Designing a minibinder for a Secundilactobacillus HicB-like antitoxin

The target is the HicB-like antitoxin of toxin-antitoxin system domain-containing protein from Secundilactobacillus.

Target sequence: MQRVVYPAIFDPTAVINHIQVTVPDVPSVKVLGTNNADAVSKASDAIGKALAKTTEVPVPSAPFELTVEAGQSINFIVLDLDEYRESAN

Starting binder sequence: NLKKIAFNVSPFDPDAGYAEVNFLIVDRNGNELDFITRYIPVYTLESHEEAIEESKEYALDLFDLYAALN

The two are predicted to dock like this:
Amino acid sequence: MQRVVYPAIFDPTAVINHIQVTVPDVPSVKVLGTNNADAVSKASDAIGKALAKTTEVPVPSAPFELTVEAGQSINFIVLDLDEYRESAN
Amino acid sequence: NLKKIAFNVSPFDPDAGYAEVNFLIVDRNGNELDFITRYIPVYTLESHEEAIEESKEYALDLFDLYAALN
């Protein structure tokens, strides 16, 4: 069972009434949620799907390594990669 | 059933007495299942990174808990 934690940048200012989530360590991930729960759900799925076909995963950045603009916040996304690998096939 | 978890840790403030950590548990459809707040006494921490590491361990325990429950 491979569980990973990645810092994600939540930006409520990029698109009105949405929370944009980007994941510095998984640059292909960019999602829009309508609230925090939706944003977490979509970010988790996007990370899991992006990493599902790999055996090696990016090393998570430490929070101090990230640039966070005014209005943005960091949330740590916790996921079980095996769940996404099984769902993928 | 796939559960999704995220957490944040409040800015480290020695004068606040506690570091606040919020955990959001979400179902596979993006609906909030639970919201849990933990308070970690600041005097037990050497750094903000230590609070993050403890919170990672707790989040993994939540994964196991919610995987067993519906």

All structures and binding outcomes here are predicted by computer, and none comes from an experiment.

1. If the D27L mutant were made, would it lose grip on the target? Yes, its grip is predicted to loosen. D27, in a binder loop, grazes target S41, whereas leucine finds no lasting partner. Binder L33 replaces L24 against target A37, and binder L2 leaves target E83. The loop may prefer a polar side chain here, and the starting design stays.

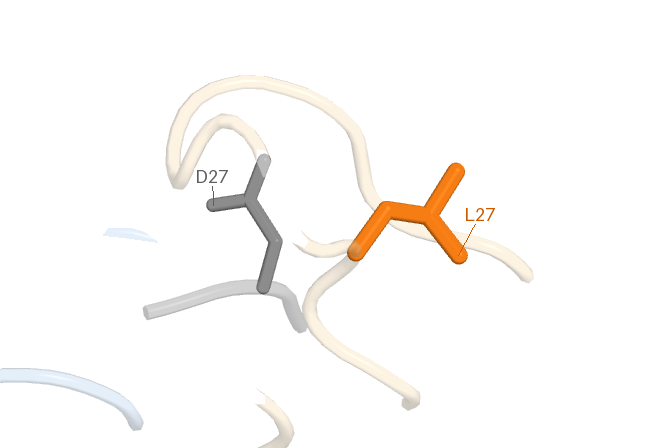
D27L is shown with the old side chain gray and the new one orange; target residues, blue in other close-ups, are too distant to appear. Dashes in these pictures mark polar contacts in a single prediction; only those that persist from model to model count as bonds in the text.

2. Does F7E damage binding to the target? It does; predicted binding suffers. In the binder's first strand, F7 forms a backbone hydrogen bond with target F76 and lies against both F76 and V78. Glutamate keeps the F76 contacts but loses V78, and its charge probably suits this hydrophobic patch poorly.

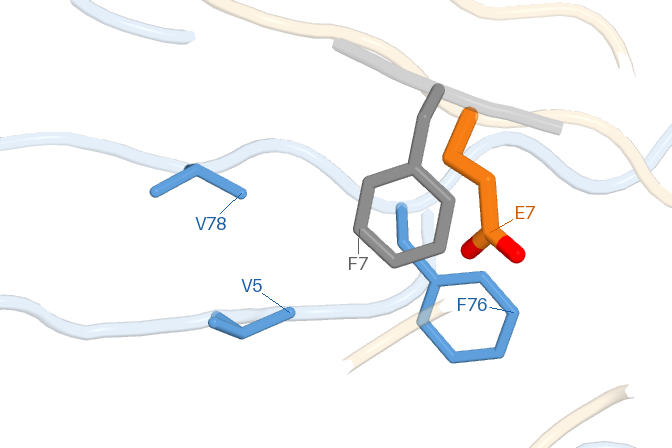
F7E is shown with target V5, F76 and V78.

3. Is the mutant with I5A, A6H and L60K a weaker or stronger partner? Much weaker, the prediction suggests. In the first strand, binder A5 still holds target V78, while H6 reaches beyond target V40 to N75 and I77. In the helix, binder position 60 trades target R3 for V5. Binder K4, F7 and V26 each lose a contact, and no single mutation can be blamed.

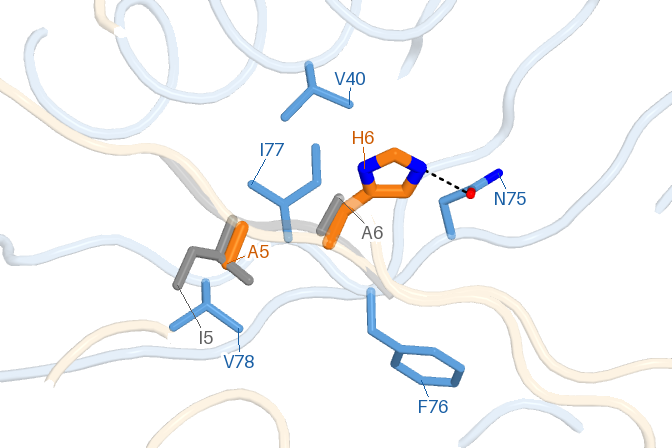
A6H and I5A are shown with target V40, N75, F76, I77 and V78.

4. Does the A6I mutant bind more tightly than the best design so far? No, it is expected to bind less tightly. Alanine touches target V40, and isoleucine adds target F10, N75 and I77. However, binder K4 loses its hydrogen bond to target S41 and binder V26 leaves target V40, as in the mutant containing A6H. Extra bulk may push these neighbors away.

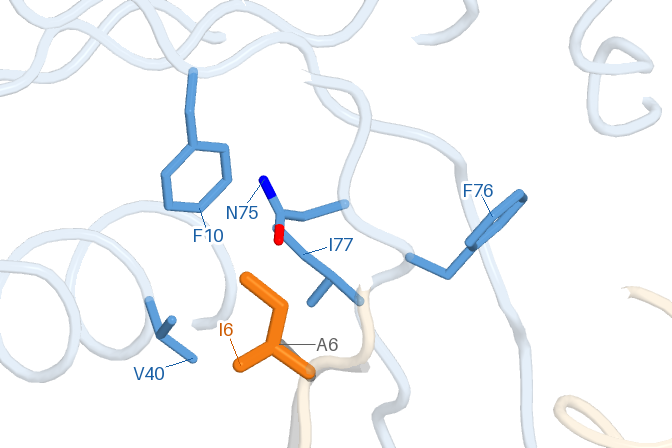
A6I is shown with target F10, V40, N75, F76 and I77.

5. Is the I5Q mutant a stronger binder? Yes, it is predicted to be stronger, and it becomes the best design so far. Like isoleucine, glutamine rests against target V78 and shares a backbone hydrogen bond with it. The unchanged contacts do not explain the gain.

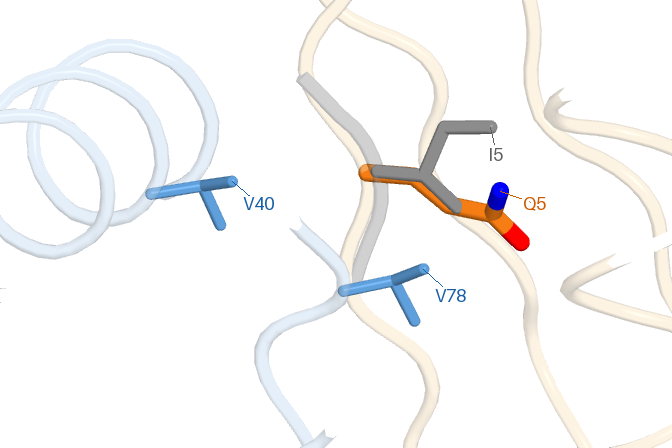
I5Q is shown with target V40 and V78.

6. Does E32Y affect how the binder holds the target? It doesn't appear to in the prediction, so it is not kept. Glutamate and tyrosine both merely brush target A37, suggesting that this loop position lies at the margin of the interface.

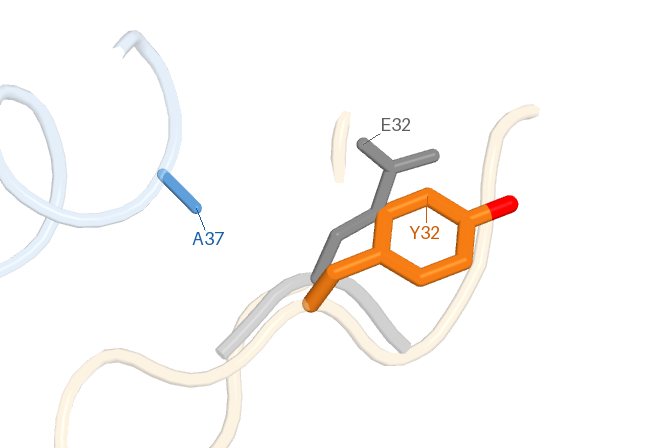
E32Y is shown with target A37.

7. If the I52H mutant were made, would it lose grip? No, its modelled grip tightens, making it the best design so far. In the preceding best design, I52 in the binder's helix touches only target F76, while histidine meets P63 as well. Its flat ring may fit well against these cyclic side chains, though the added contact need not be the cause.

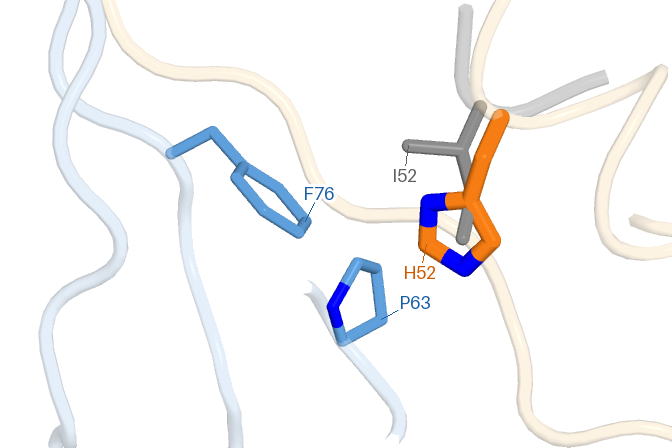
I52H is shown with target P63 and F76.

8. Does R28E harm binding? It doesn't; computed binding holds steady. Arginine in this binder loop only skims target S41, and glutamate has no persistent contact. Binder L2 picks up target Y84 without evident benefit, and R28 stays.

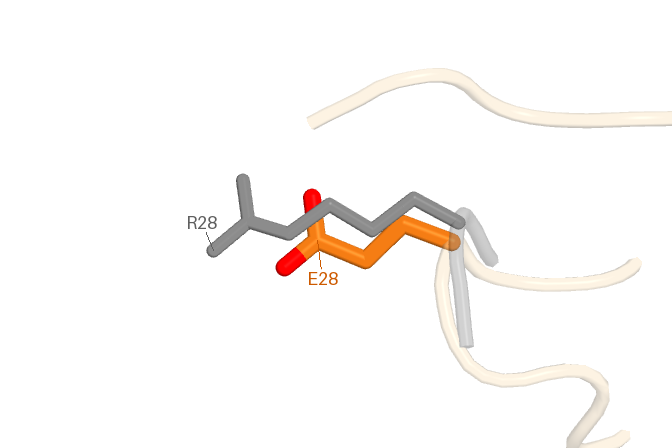
R28E is shown with no target residue near enough to draw.

9. Is the mutant with F7Y, F23Y and N29D a weaker or stronger partner? Stronger, by prediction, and all three mutations join the best design so far. Binder Y7 preserves phenylalanine's contacts with target F76 and V78. Binder position 23, in the second strand, still has no stable target contact, while loop residue D29 now grazes target S41. These small differences neither explain the gain nor single out a mutation.

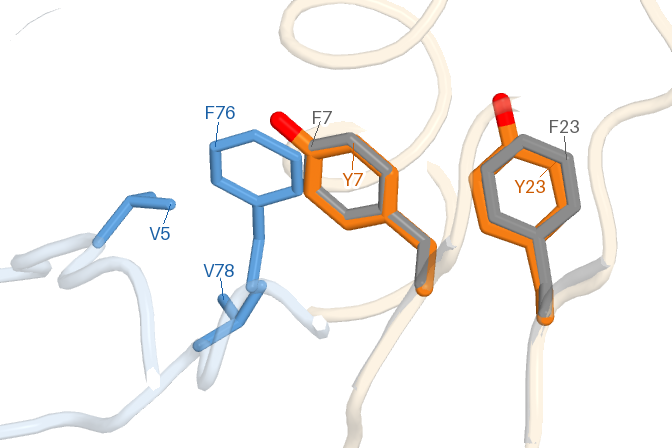
F7Y and F23Y are shown with target V5, F76 and V78.

10. Does the mutant with K4L, A6S and D64S bind more tightly than the best design so far? No, less tightly, as modelled. In the first strand, binder L4 still lies against target S41 and S44 but lacks lysine's hydrogen bond to S41 and salt bridge to D45. Binder S6 keeps target V40 but loses I77. In the helix, binder S64 replaces a salt bridge to target R3 with a hydrogen bond. The lost charge pairs are a plausible cause, though neither is tested alone.

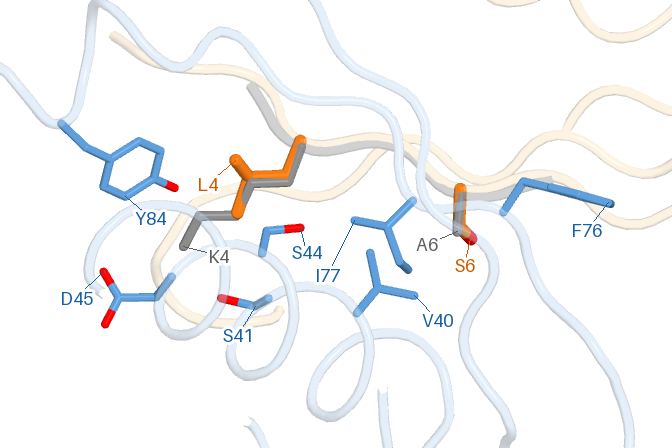
K4L and A6S are shown with target residues including V40, S41, S44, D45 and I77.

11. Is the mutant with K4D, L24K and D27E a stronger binder? No, it is predicted to be weaker. Binder D4 retains target S41 and S44 but loses the salt bridge to D45, which may now repel it. In the second strand, binder K24 gains a hydrogen bond to target N36 but gives up A37. Binder E27, like aspartate, just brushes target S41. The charge reversal at position 4 is a suspect, but any of these mutations could contribute.

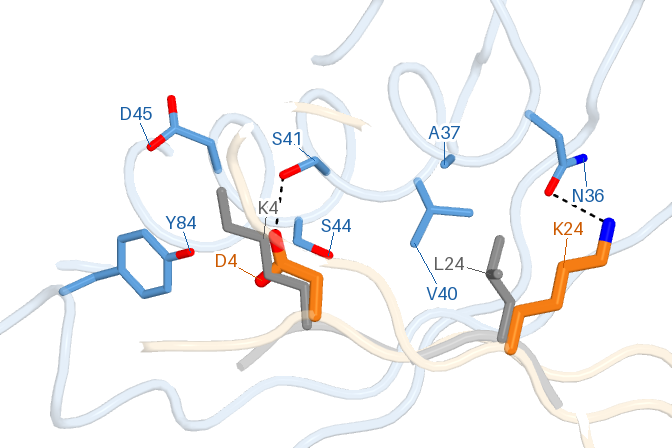
K4D and L24K are shown with target residues including N36, A37, S41, S44 and D45.

12. Do Y7H, D29T and A67V together affect binding? They seem to: predicted binding weakens. Binder H7 holds target F76 but loses V78, and binder Q5 also stops resting against V78. Binder T29 in the loop and V67 in the helix remain in faint contact with target S41 and M1, respectively. The resemblance to F7E points to position 7 without proving it responsible.

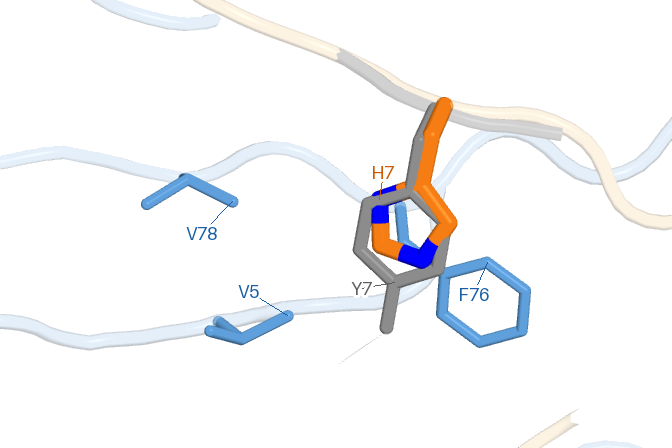
Y7H is shown with target V5, F76 and V78.

13. If the Q5Y mutant were made, would it lose grip? Yes, its computed grip loosens sharply. Tyrosine keeps the backbone hydrogen bond to target V78, but neither it nor binder F63 now nestles against that residue. The large ring may disturb the fit around it.

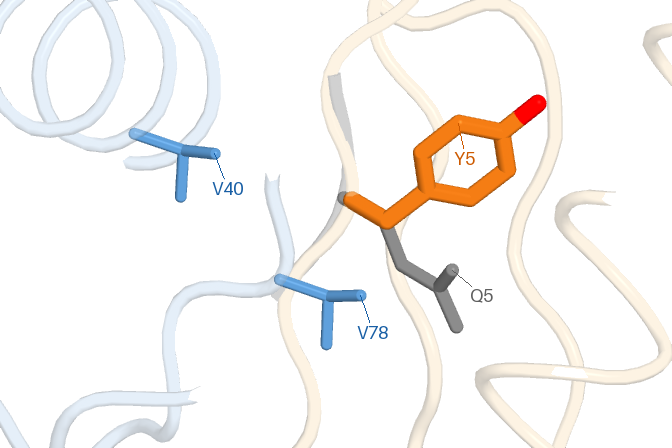
Q5Y is shown with target V40 and V78.

14. Does Q5W damage binding? It does; predicted binding suffers greatly. Tryptophan retains glutamine's contacts with target V78. Binder L60 gains a backbone hydrogen bond to target R3, while binder D64 loses its close fit against R3. These shifts hardly explain so large a drop, but alongside Q5Y the result suggests that position 5 tolerates big rings poorly.

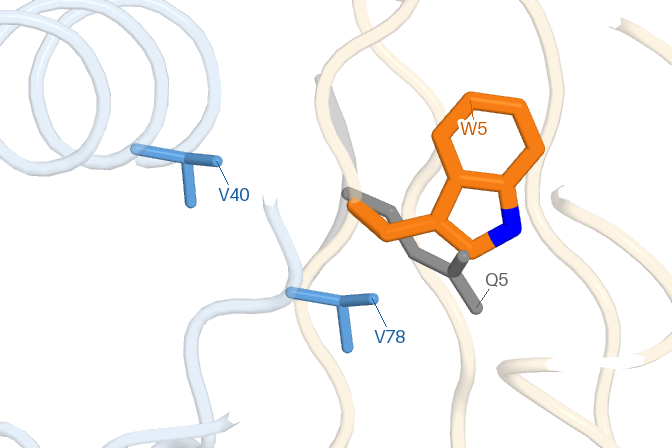
Q5W is shown with target V40 and V78.

15. Is the H52V mutant a weaker or stronger partner? Apparently neither, as modelled, so H52 stays. Valine gives up histidine's contacts with target P63 and F76 at no clear cost. Those contacts therefore seem dispensable, leaving the earlier gain from I52H unexplained.

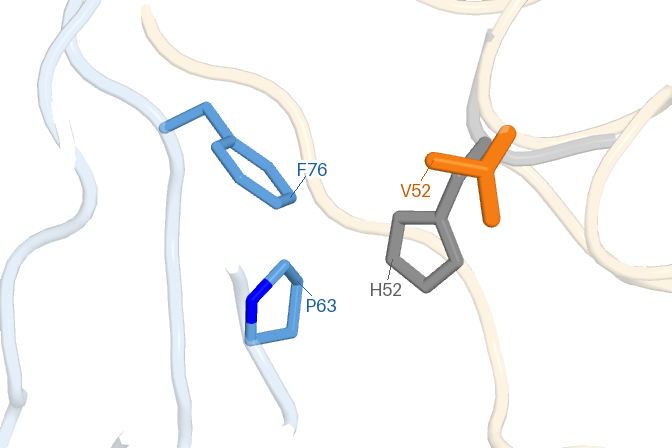
H52V is shown with target P63 and F76.

16. Does the L24V mutant bind more tightly than the best design so far? No, it is expected to bind about as tightly, and L24 stays. Leucine leans on target N36 and A37, whereas the shorter valine only skims N36 and V40. Close contact here seems to matter little.

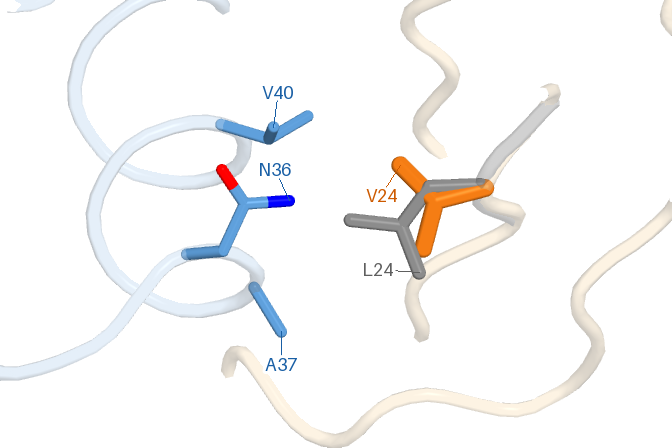
L24V is shown with target N36, A37 and V40.

The best design overall is mutant 9, which carries I5Q, F7Y, F23Y, N29D and I52H. It is predicted to bind far better than the starting design, and its interface is modelled with confidence.

Final binder sequence: NLKKQAYNVSPFDPDAGYAEVNYLIVDRDGNELDFITRYIPVYTLESHEEAHEESKEYALDLFDLYAALN

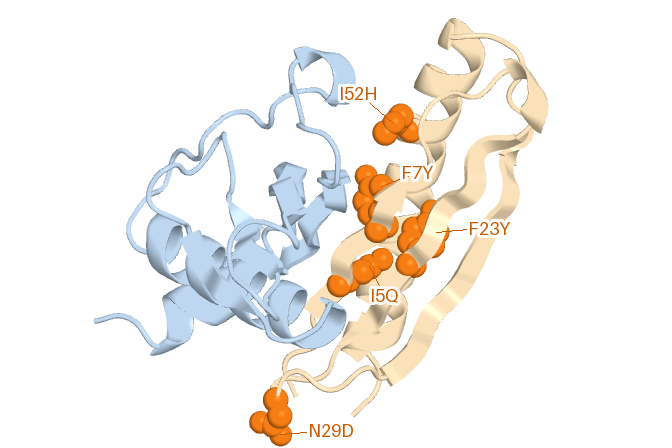
The final complex is shown with the target pale blue, the binder pale orange and the side chains that differ from the start as orange spheres.

The predictions favor a binder whose first strand pairs, through the backbone at positions 5 and 7, with target V78 and F76. Along that strand they favor lysine at 4 facing target D45, glutamine at 5, a small alanine at 6, and tyrosine or phenylalanine at 7 to span target F76 and V78. In the helix, binder D64 pairs with target R3, and binder F63, never mutated, covers target R3 and V78 through D80. Support for the charged residues at 4 and 64 comes only from combined mutations. Binder positions 24 and 52 tolerate valine, although histidine outperforms isoleucine at 52.

In the binder, the predictions argue against large aromatics at 5 above all, and also against extra bulk at 6, glutamate at 7, leucine at 27 and, more tentatively, giving up the salt bridges to target D45 and R3.